# Nanobody substitutions against a SWIM-type domain-containing protein

The target is a SWIM-type domain-containing protein from Pentapetalae.

Target sequence: MSATSLVAETVWKSVESTRSVTQHQLSILHFLYGKNFERATKIVDQRGVKRISADPSGRYIFQVVGESRTKEDYYCFAENYCACYSFFYDIVNRREQLCCKHQLAARLAASLEACVEVKVTDEQLAQLLSKL

Starting nanobody, numbered sequentially along the chain: QVQLQESGGGLVQPGSSLRLSCAASGFFFSAFGMHWVRQAPGKGPEWVSSIAARKDPTNYATSVKGRFSISRDNPSKTLYLQMNSLRPEDSAVYYCARGRTPRASSSLSDIDYRGQGTQVTVSS

The predicted pose of the binder on its target:
């Protein structure tokens, strides 16, 4: 684990546990992720992150608003959210940053309880996923 | 850069209403609680109202409770103060201010940035 990845994880854990983000933490995250973080904050401000939770399983996905022309939304799965976090953690050290702005937006919104919460049935979630 | 720009002040008669607006930019608006603070000539600043990052709860100074209403629209990055039943003692420069935390704190010590202010004058 690189020093950059450790710093990122430390900040995220703090934001997640306190359900708040300080100006200092925002500065660190902006330094680490660049424009993709700035774009993520704009998506969260615009209420662009939905958490779609299915009953009774408790499974969920994130639906994040996309750029306008195609009007397509981006989906972040719970496993991909965690996997993207770990993968993102390693990628930040070695390559292009990131987690796209949508993955950052999903994590940020979830951490701050700023998601638009949508409840569906497991059958409805399965139908949504079959179209992907 | 954090920018806060108030508008909507003016000269009104007692009993009138005004609605103040504050346009915010340069920061992640949804992460912060927001405040209204006022300052009359020759007096120190007085905390008026606050609203949490997630819109609830709201808090008010006892001097304005029941007459003033704070609200926010996070997509437009705008903070509002609806002021009803205005009194001469409400005359002041009103400042929009950002809180250090997402909570609706009732303390001036929570404020890290404020705007230039908008003048409200209530007189007959």
């Amino acid at each position: 684990m690189s020093a950059t990845s450790l710093v990122a994880e430390t900040v995220w854990k703090s934001v997640e546990s306190t359900r708040s983000v300080t100006q200092h933490q925002l500065s660190i995250l902006h330094f680490l992720y660049g424009k993709n973080f700035e774009r993520a904050t704009k998506i969260v401000d615009q209420r662009g992150v939905k958490r779609i939770s299915a009953d009774p399983s408790g499974r969920y996905i994130f639906q994040v608003v996309g750029e306008s022309r195609t009007k397509e939304d981006y989906y972040c799965f719970a496993e991909n959210y965690c996997a993207c976090y770990s993968f993102f953690y390693d990628i930040v050290n070695r390559r292009e940053q990131l987690c796209c702005k949508h993955q950052l937006a999903a994590r940020l919104a979830a951490s701050l309880e700023a998601c638009v919460e949508v409840k569906v049935t497991d059958e409805q979630l399965a139908q949504l996923l079959s179209k992907l | 850069q954090v920018q806060l720009q108030e508008s909507g002040g003016g000269l009104v008669q007692p009993g009138s209403s005004l609605r103040l607006s504050c346009a915010a930019s340069g920061f992640f608006f949804s992460a912060f609680g927001m405040h209204w603070v006022r300052q009359a000539p020759g007096k120190g600043p007085e905390w008026v109202s606050s609203i949490a990052a997630r819109k609830d709860p709201t808090n008010y100074a006892t001097s304005v409770k029941g007459r003033f209403s704070i609200s926010r629209d996070n997509p437009s990055k705008t903070l509002y103060l609806q002021m009803n039943s205005l009194r001469p003692e409400d005359s002041a420069v009103y400042y929009c201010a950002r809180g250090r935390t997402p909570r609706a704190s009732s303390s001036l010590s929570d404020i890290d940035y404020r705007g230039q202010g908008t003048q409200v004058t209530v007189s007959s």

All structures and binding outcomes here are computed predictions, not measurements.

## The CDR loops facing the target

Does T101->D, in CDR3, make the binder bind more tightly than the starting design? Yes, it is predicted to bind more tightly. Neither threonine nor aspartate makes a lasting target contact, and binder R54 stops packing against target E113, so the contacts do not explain the gain. This variant becomes the baseline, the best design so far, on which the next round builds.

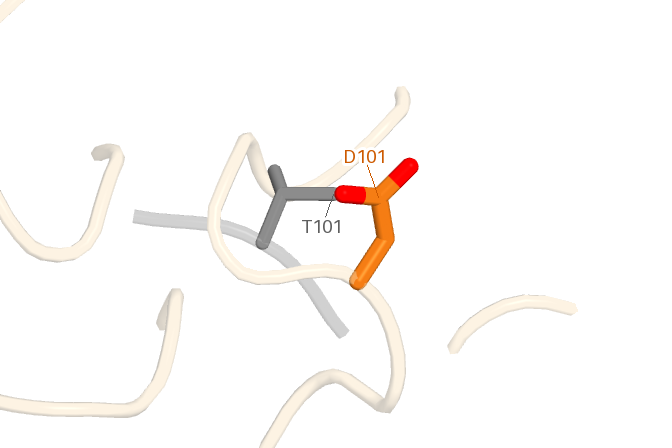
T101->D, with the old side chain gray and the new one orange; target residues, blue in the close-ups, are too distant to appear here. Here and below, any dashes link polar atoms that lie close in one sampled model; the text counts only contacts that most of the models share.

With A31->G in CDR1, does the binder still hold the target as well? No, its predicted hold is weaker. Alanine's methyl group grazes target V21 and L26, while glycine reaches only V21, and binder R54 now lies near the similarly charged target R19. Either change might contribute in this setting. The baseline keeps A31.

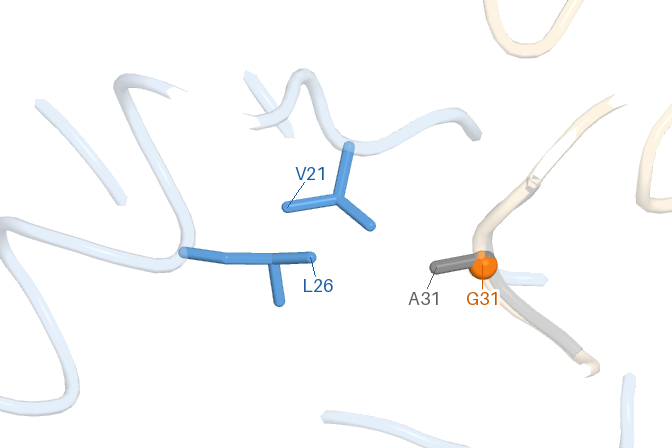
A31->G beside target V21 and L26.

Do F29->Y and S30->R, both in CDR1, weaken or strengthen the association? They are predicted to weaken it greatly. In the baseline, both positions hydrogen-bond through their backbones to target D45, and the serine side chain bonds to it too. The variant cannot be placed reliably on the target. Larger side chains may disrupt this close fit, though neither substitution can be singled out. Both are dropped.

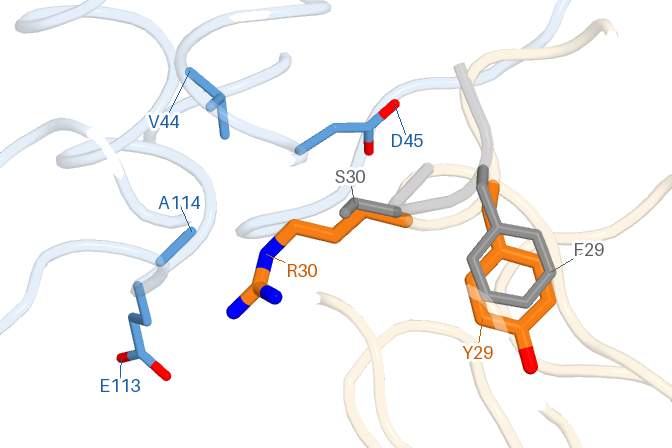
F29->Y and S30->R with target V44, D45, E113 and A114.

Does pairing A31->M in CDR1 with R54->Y in CDR2 tighten binding? No, predicted binding is far weaker. Binder A31 lightly touches target V21 and L26, while binder R54 rests against target R19 and forms a salt bridge with E113. Methionine may crowd the site, and tyrosine cannot make that bridge, but the variant has no dependable modelled arrangement to support either explanation. The baseline stands.

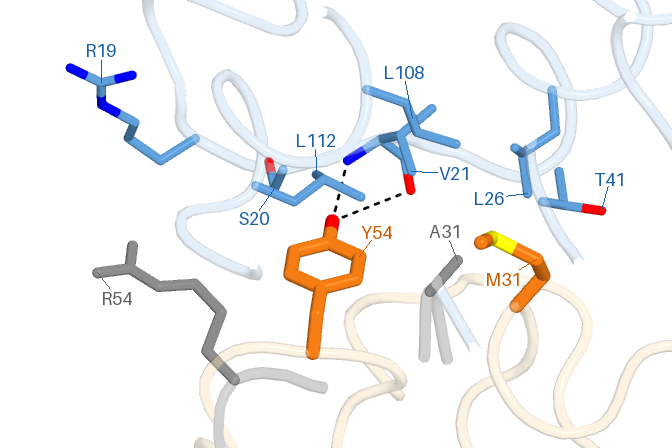
A31->M and R54->Y among target R19, S20, V21, L26, T41, L108 and L112.

## Around target S20 and E113

With P57->T in CDR2 and P102->S in CDR3, does the binder hold on as well as before? Yes, and it is predicted to hold even better. Proline 102 simply lies against target S20. Serine keeps that contact and adds hydrogen bonds to target S20 and the backbone of V21, plausibly helped by the backbone NH and hydroxyl that proline lacks. Binder S30 and R54 also gain packing against target D45 and E113, respectively.

Position 57 has no persistent target contact before or after, so the contacts point toward S102, although this round does not separate the two. Both substitutions enter the baseline.

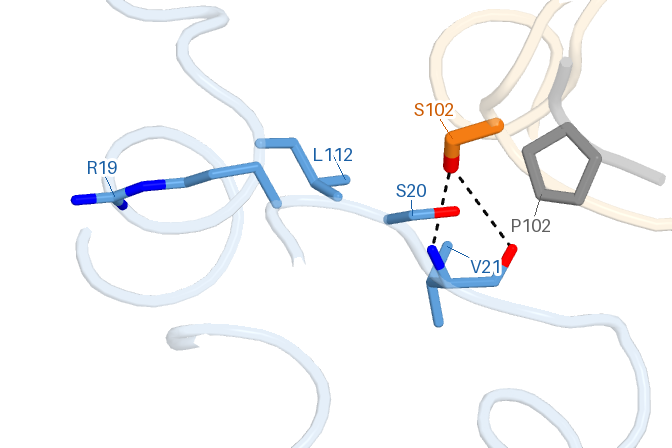
P102->S with target R19, S20, V21 and L112.

Does R103->T in CDR3 weaken or strengthen the association? It does neither, by prediction. Arginine leans on target S20, whereas threonine makes no lasting contact. Binder S102 also loses its hydrogen bond to target S20 and one to V21, while binder K55 is no longer near the positive target R47. Reduced repulsion may offset the losses, or those contacts may matter little. R103 stays.

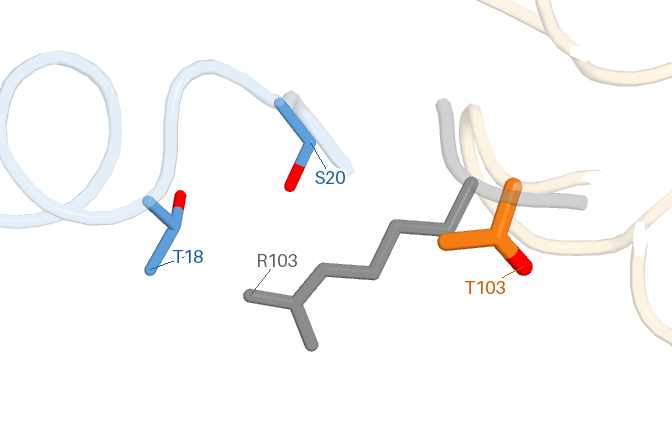
R103->T near target T18 and S20.

Is binding tighter with R54->Y in CDR2 and D101->L in CDR3? No, it is computed to be much weaker. Tyrosine preserves packing against target L112 and E113 but loses the salt bridge. Leucine trades aspartate's packing against target T22 for a glancing contact with S20. Binder F29 also loses its backbone bond to target D45, and binder F32 its packing against Q23, suggesting a disturbance that reaches CDR1. Neither substitution is kept.

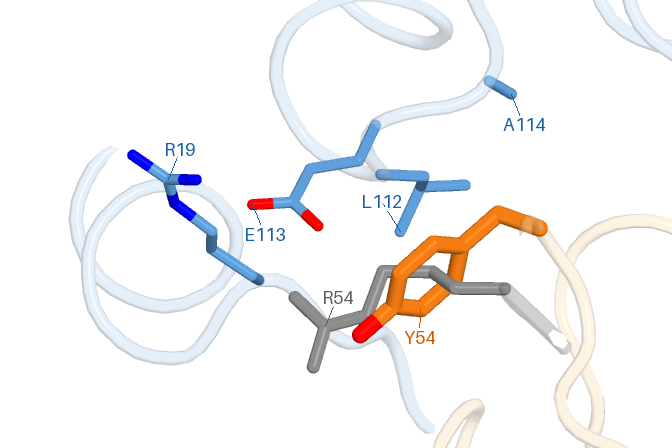
R54->Y with target R19, L112, E113 and A114.

Does the binder keep its hold with R54->L alone? Yes, it is expected to hold just as well. Leucine gives up the salt bridge to target E113 and sits against L112 and A114, while binder S102 loses some hydrogen bonding. The bridge therefore seems dispensable, perhaps because nonpolar packing compensates. With no gain, the baseline retains R54.

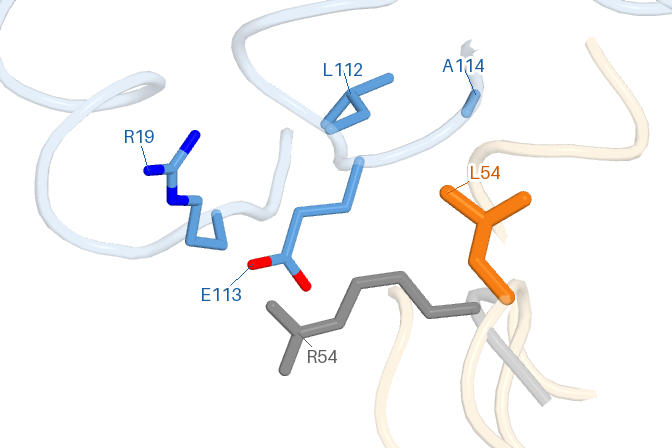
R54->L with target R19, L112, E113 and A114.

Do R54->N in CDR2 and R98->L in CDR3 strengthen the association or weaken it? They weaken the modelled association. Asparagine only skims target E113, offering neither arginine's salt bridge nor its packing against L112. Position 98 touches target Q23 lightly before and after, and binder S102 again loses hydrogen bonds. Lost packing at position 54 is a plausible cause, though L98 may contribute. The pair is set aside.

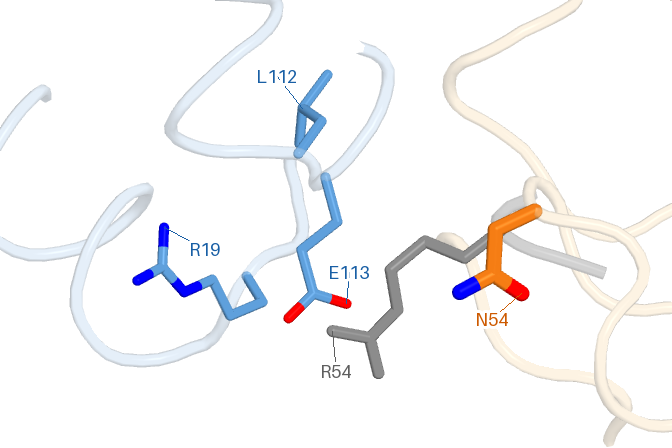
R54->N near target R19, L112 and E113.

Does R100->Y in CDR3 give tighter binding than the baseline? No, predicted binding is weaker. Both side chains make only faint contact with target V21, T22 and Q23. Binder S102 loses hydrogen bonds, but the same losses accompany R103->T and R54->L without a penalty, so the contacts leave this result unexplained. R100 remains.

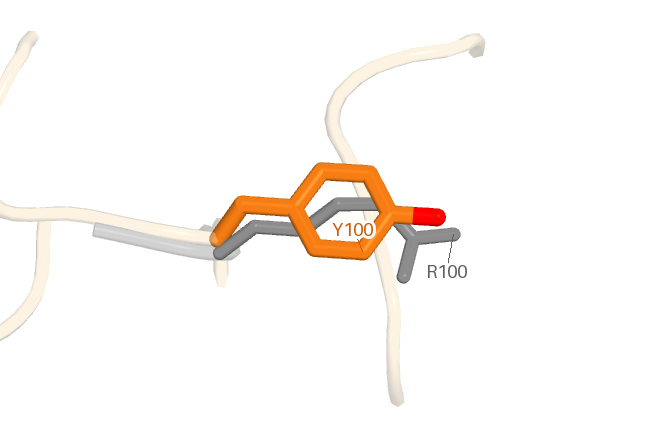
R100->Y, with no target residue near enough to be drawn.

## Around target V21 and D45

On the baseline that now carries T57 and S102, does A31->G preserve the binder's hold? Yes, and the predicted hold improves. Light contacts with target V21 and L26 become light contacts with V21 and L112, and binder R54 again approaches target R19. These shifts do not explain the gain. Since the same substitution fares worse in the earlier round, its effect appears to depend on the other loops, perhaps through how glycine lets CDR1 settle beside them. G31 joins the baseline.

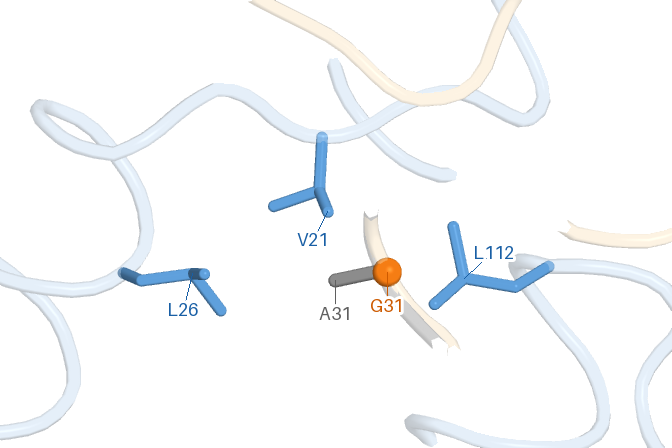
A31->G beside target V21, L26 and L112.

Is the association weakened or strengthened by R54->D in CDR2 with S102->T in CDR3? It is predicted to weaken. Threonine reproduces serine's contacts with target S20 and V21. Aspartate, however, loses arginine's packing against target R19, L112 and E113, and replaces the salt bridge with a negative charge beside E113. That makes position 54 the likelier cause. Neither substitution carries forward.

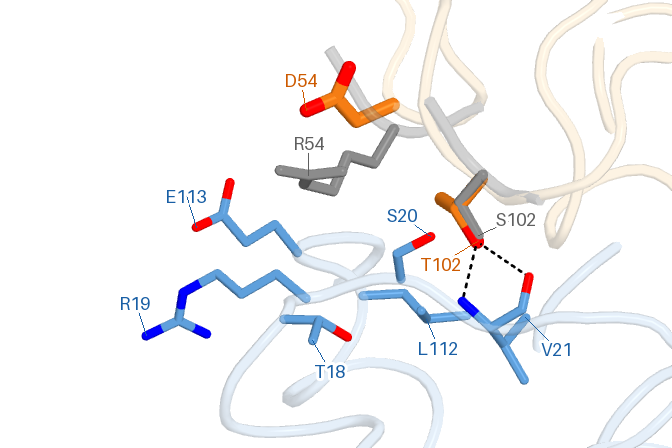
R54->D and S102->T with target T18, R19, S20, V21, L112 and E113.

Does F29->I in CDR1 make the binder bind more tightly? No, computed binding is far weaker, and the variant has no trustworthy placement on the target. F29 bonds to target D45 through its backbone, which isoleucine could do in principle. The aromatic ring may therefore support the loop's shape in a way that a branched aliphatic side chain cannot. F29 stays.

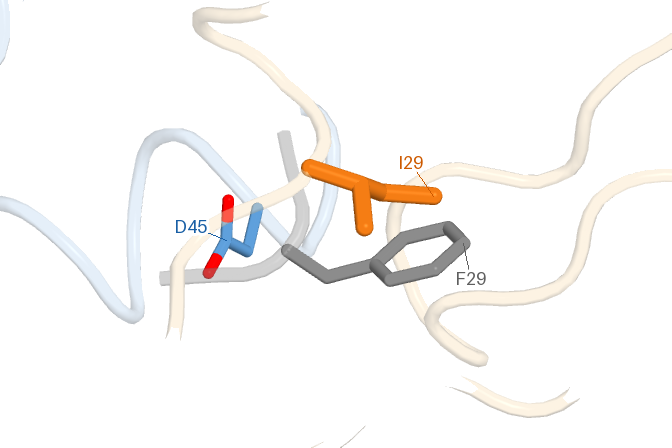
F29->I beside target D45.

With R100->N and R103->T in CDR3, is the target held as well as before? No, the predicted hold is much poorer. Position 100 exchanges faint contacts with target V21, T22 and Q23 for a backbone-to-backbone hydrogen bond with Q23. Meanwhile, target S20 loses both the packing of binder R103 and its bond to binder S102. R103->T alone is neutral on an earlier baseline, so N100, the combination or the new setting may be responsible. Both are discarded.

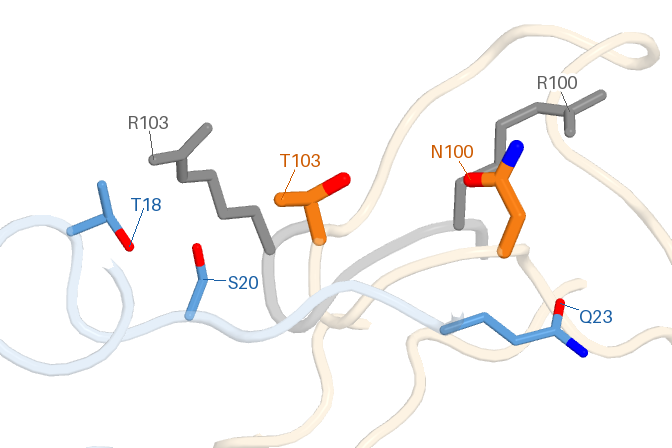
R100->N and R103->T with target T18, S20 and Q23.

Does D101->T, restoring the starting residue in CDR3, weaken or strengthen the association? It weakens the predicted association. Both residues only brush target S20, V21 and T22. Binder R103 even gains a hydrogen bond to the backbone of target T18, and binder R54 no longer has its charge close to target R19. As in the first round, aspartate is preferred for reasons the contacts do not reveal, and it remains.

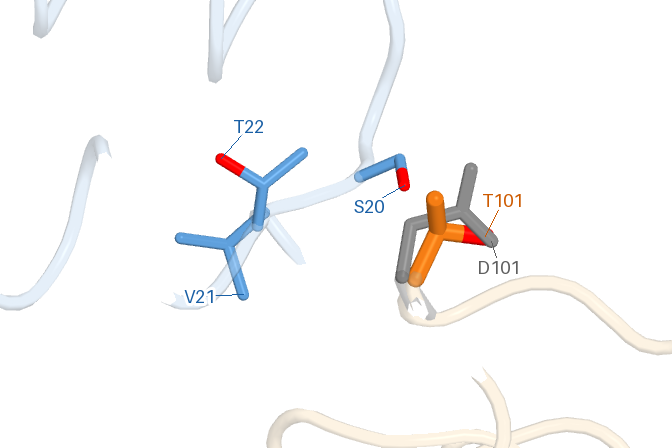
D101->T near target S20, V21 and T22.

Do F28->S and F29->Y in CDR1 produce tighter binding? No, binding is predicted to be far weaker, with no reliable model of the bound variant. Binder F28 nestles among target L26, T41, V44, D45, L108 and L112, a largely nonpolar patch that a small, polar serine is unlikely to fill. Tyrosine may also disturb position 29's backbone bond to target D45, so the loss cannot be assigned to S28 alone. The baseline is unchanged.

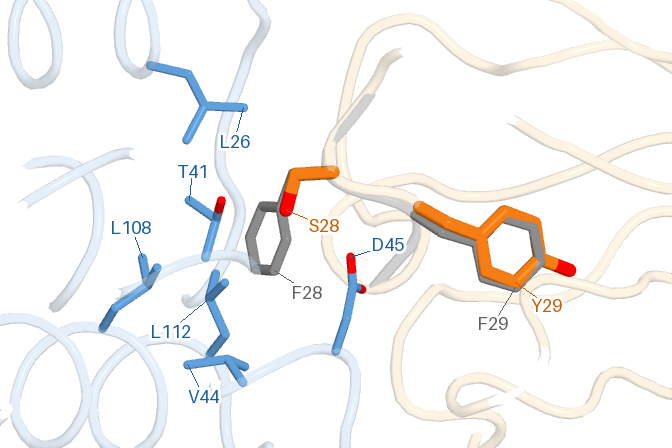
F28->S and F29->Y, laid onto the baseline's pose, with target L26, T41, V44, D45, L108 and L112.

## The whole interface

The best design carries A31->G, P57->T, T101->D and P102->S. It is predicted to bind far better than the start, with a confidently modelled interface.

Its sequence: QVQLQESGGGLVQPGSSLRLSCAASGFFFSGFGMHWVRQAPGKGPEWVSSIAARKDTTNYATSVKGRFSISRDNPSKTLYLQMNSLRPEDSAVYYCARGRDSRASSSLSDIDYRGQGTQVTVSS

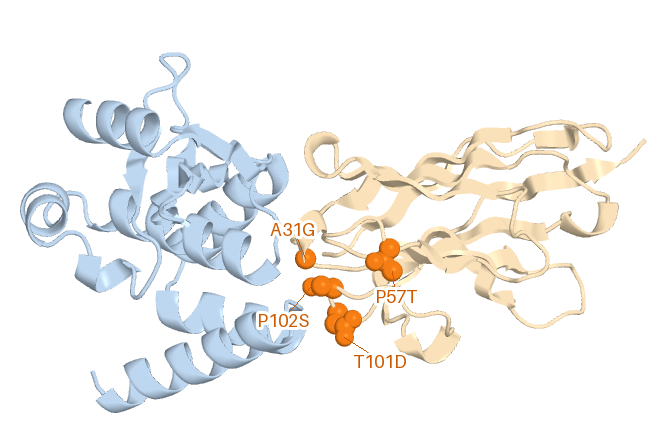
The whole complex, with the target pale blue, the binder pale orange and side chains that differ from the start as orange spheres.

The predictions favor a binder anchored through CDR1. Binder F28 covers the target's nonpolar helical patch, and F32 lies against target T22, Q23 and L26. Target D45 receives hydrogen bonds from binder F29 and S30 and a salt bridge from framework K77. Binder P75 and R98 add hydrogen bonds to target Q46 and Q23, respectively. Every variant that replaces F29 fares far worse, so keeping phenylalanines at 28 and 29 and a small serine at 30 is the safest course.

In CDR3, the predictions favor a small hydroxyl-bearing residue at 102 to bond with target S20 and V21, with serine's gain seen alongside T57 in CDR2. They also favor arginine at 100 and aspartate at 101, despite their sparse contacts. Glycine at 31 helps only on the baseline carrying T57 and S102.

At binder position 54, arginine or leucine suits the modelled surface around target L112. Tyrosine, asparagine and aspartate appear there only in paired substitutions, all with weaker predicted binding, so they are best avoided, with aspartate also placing a negative charge beside target E113.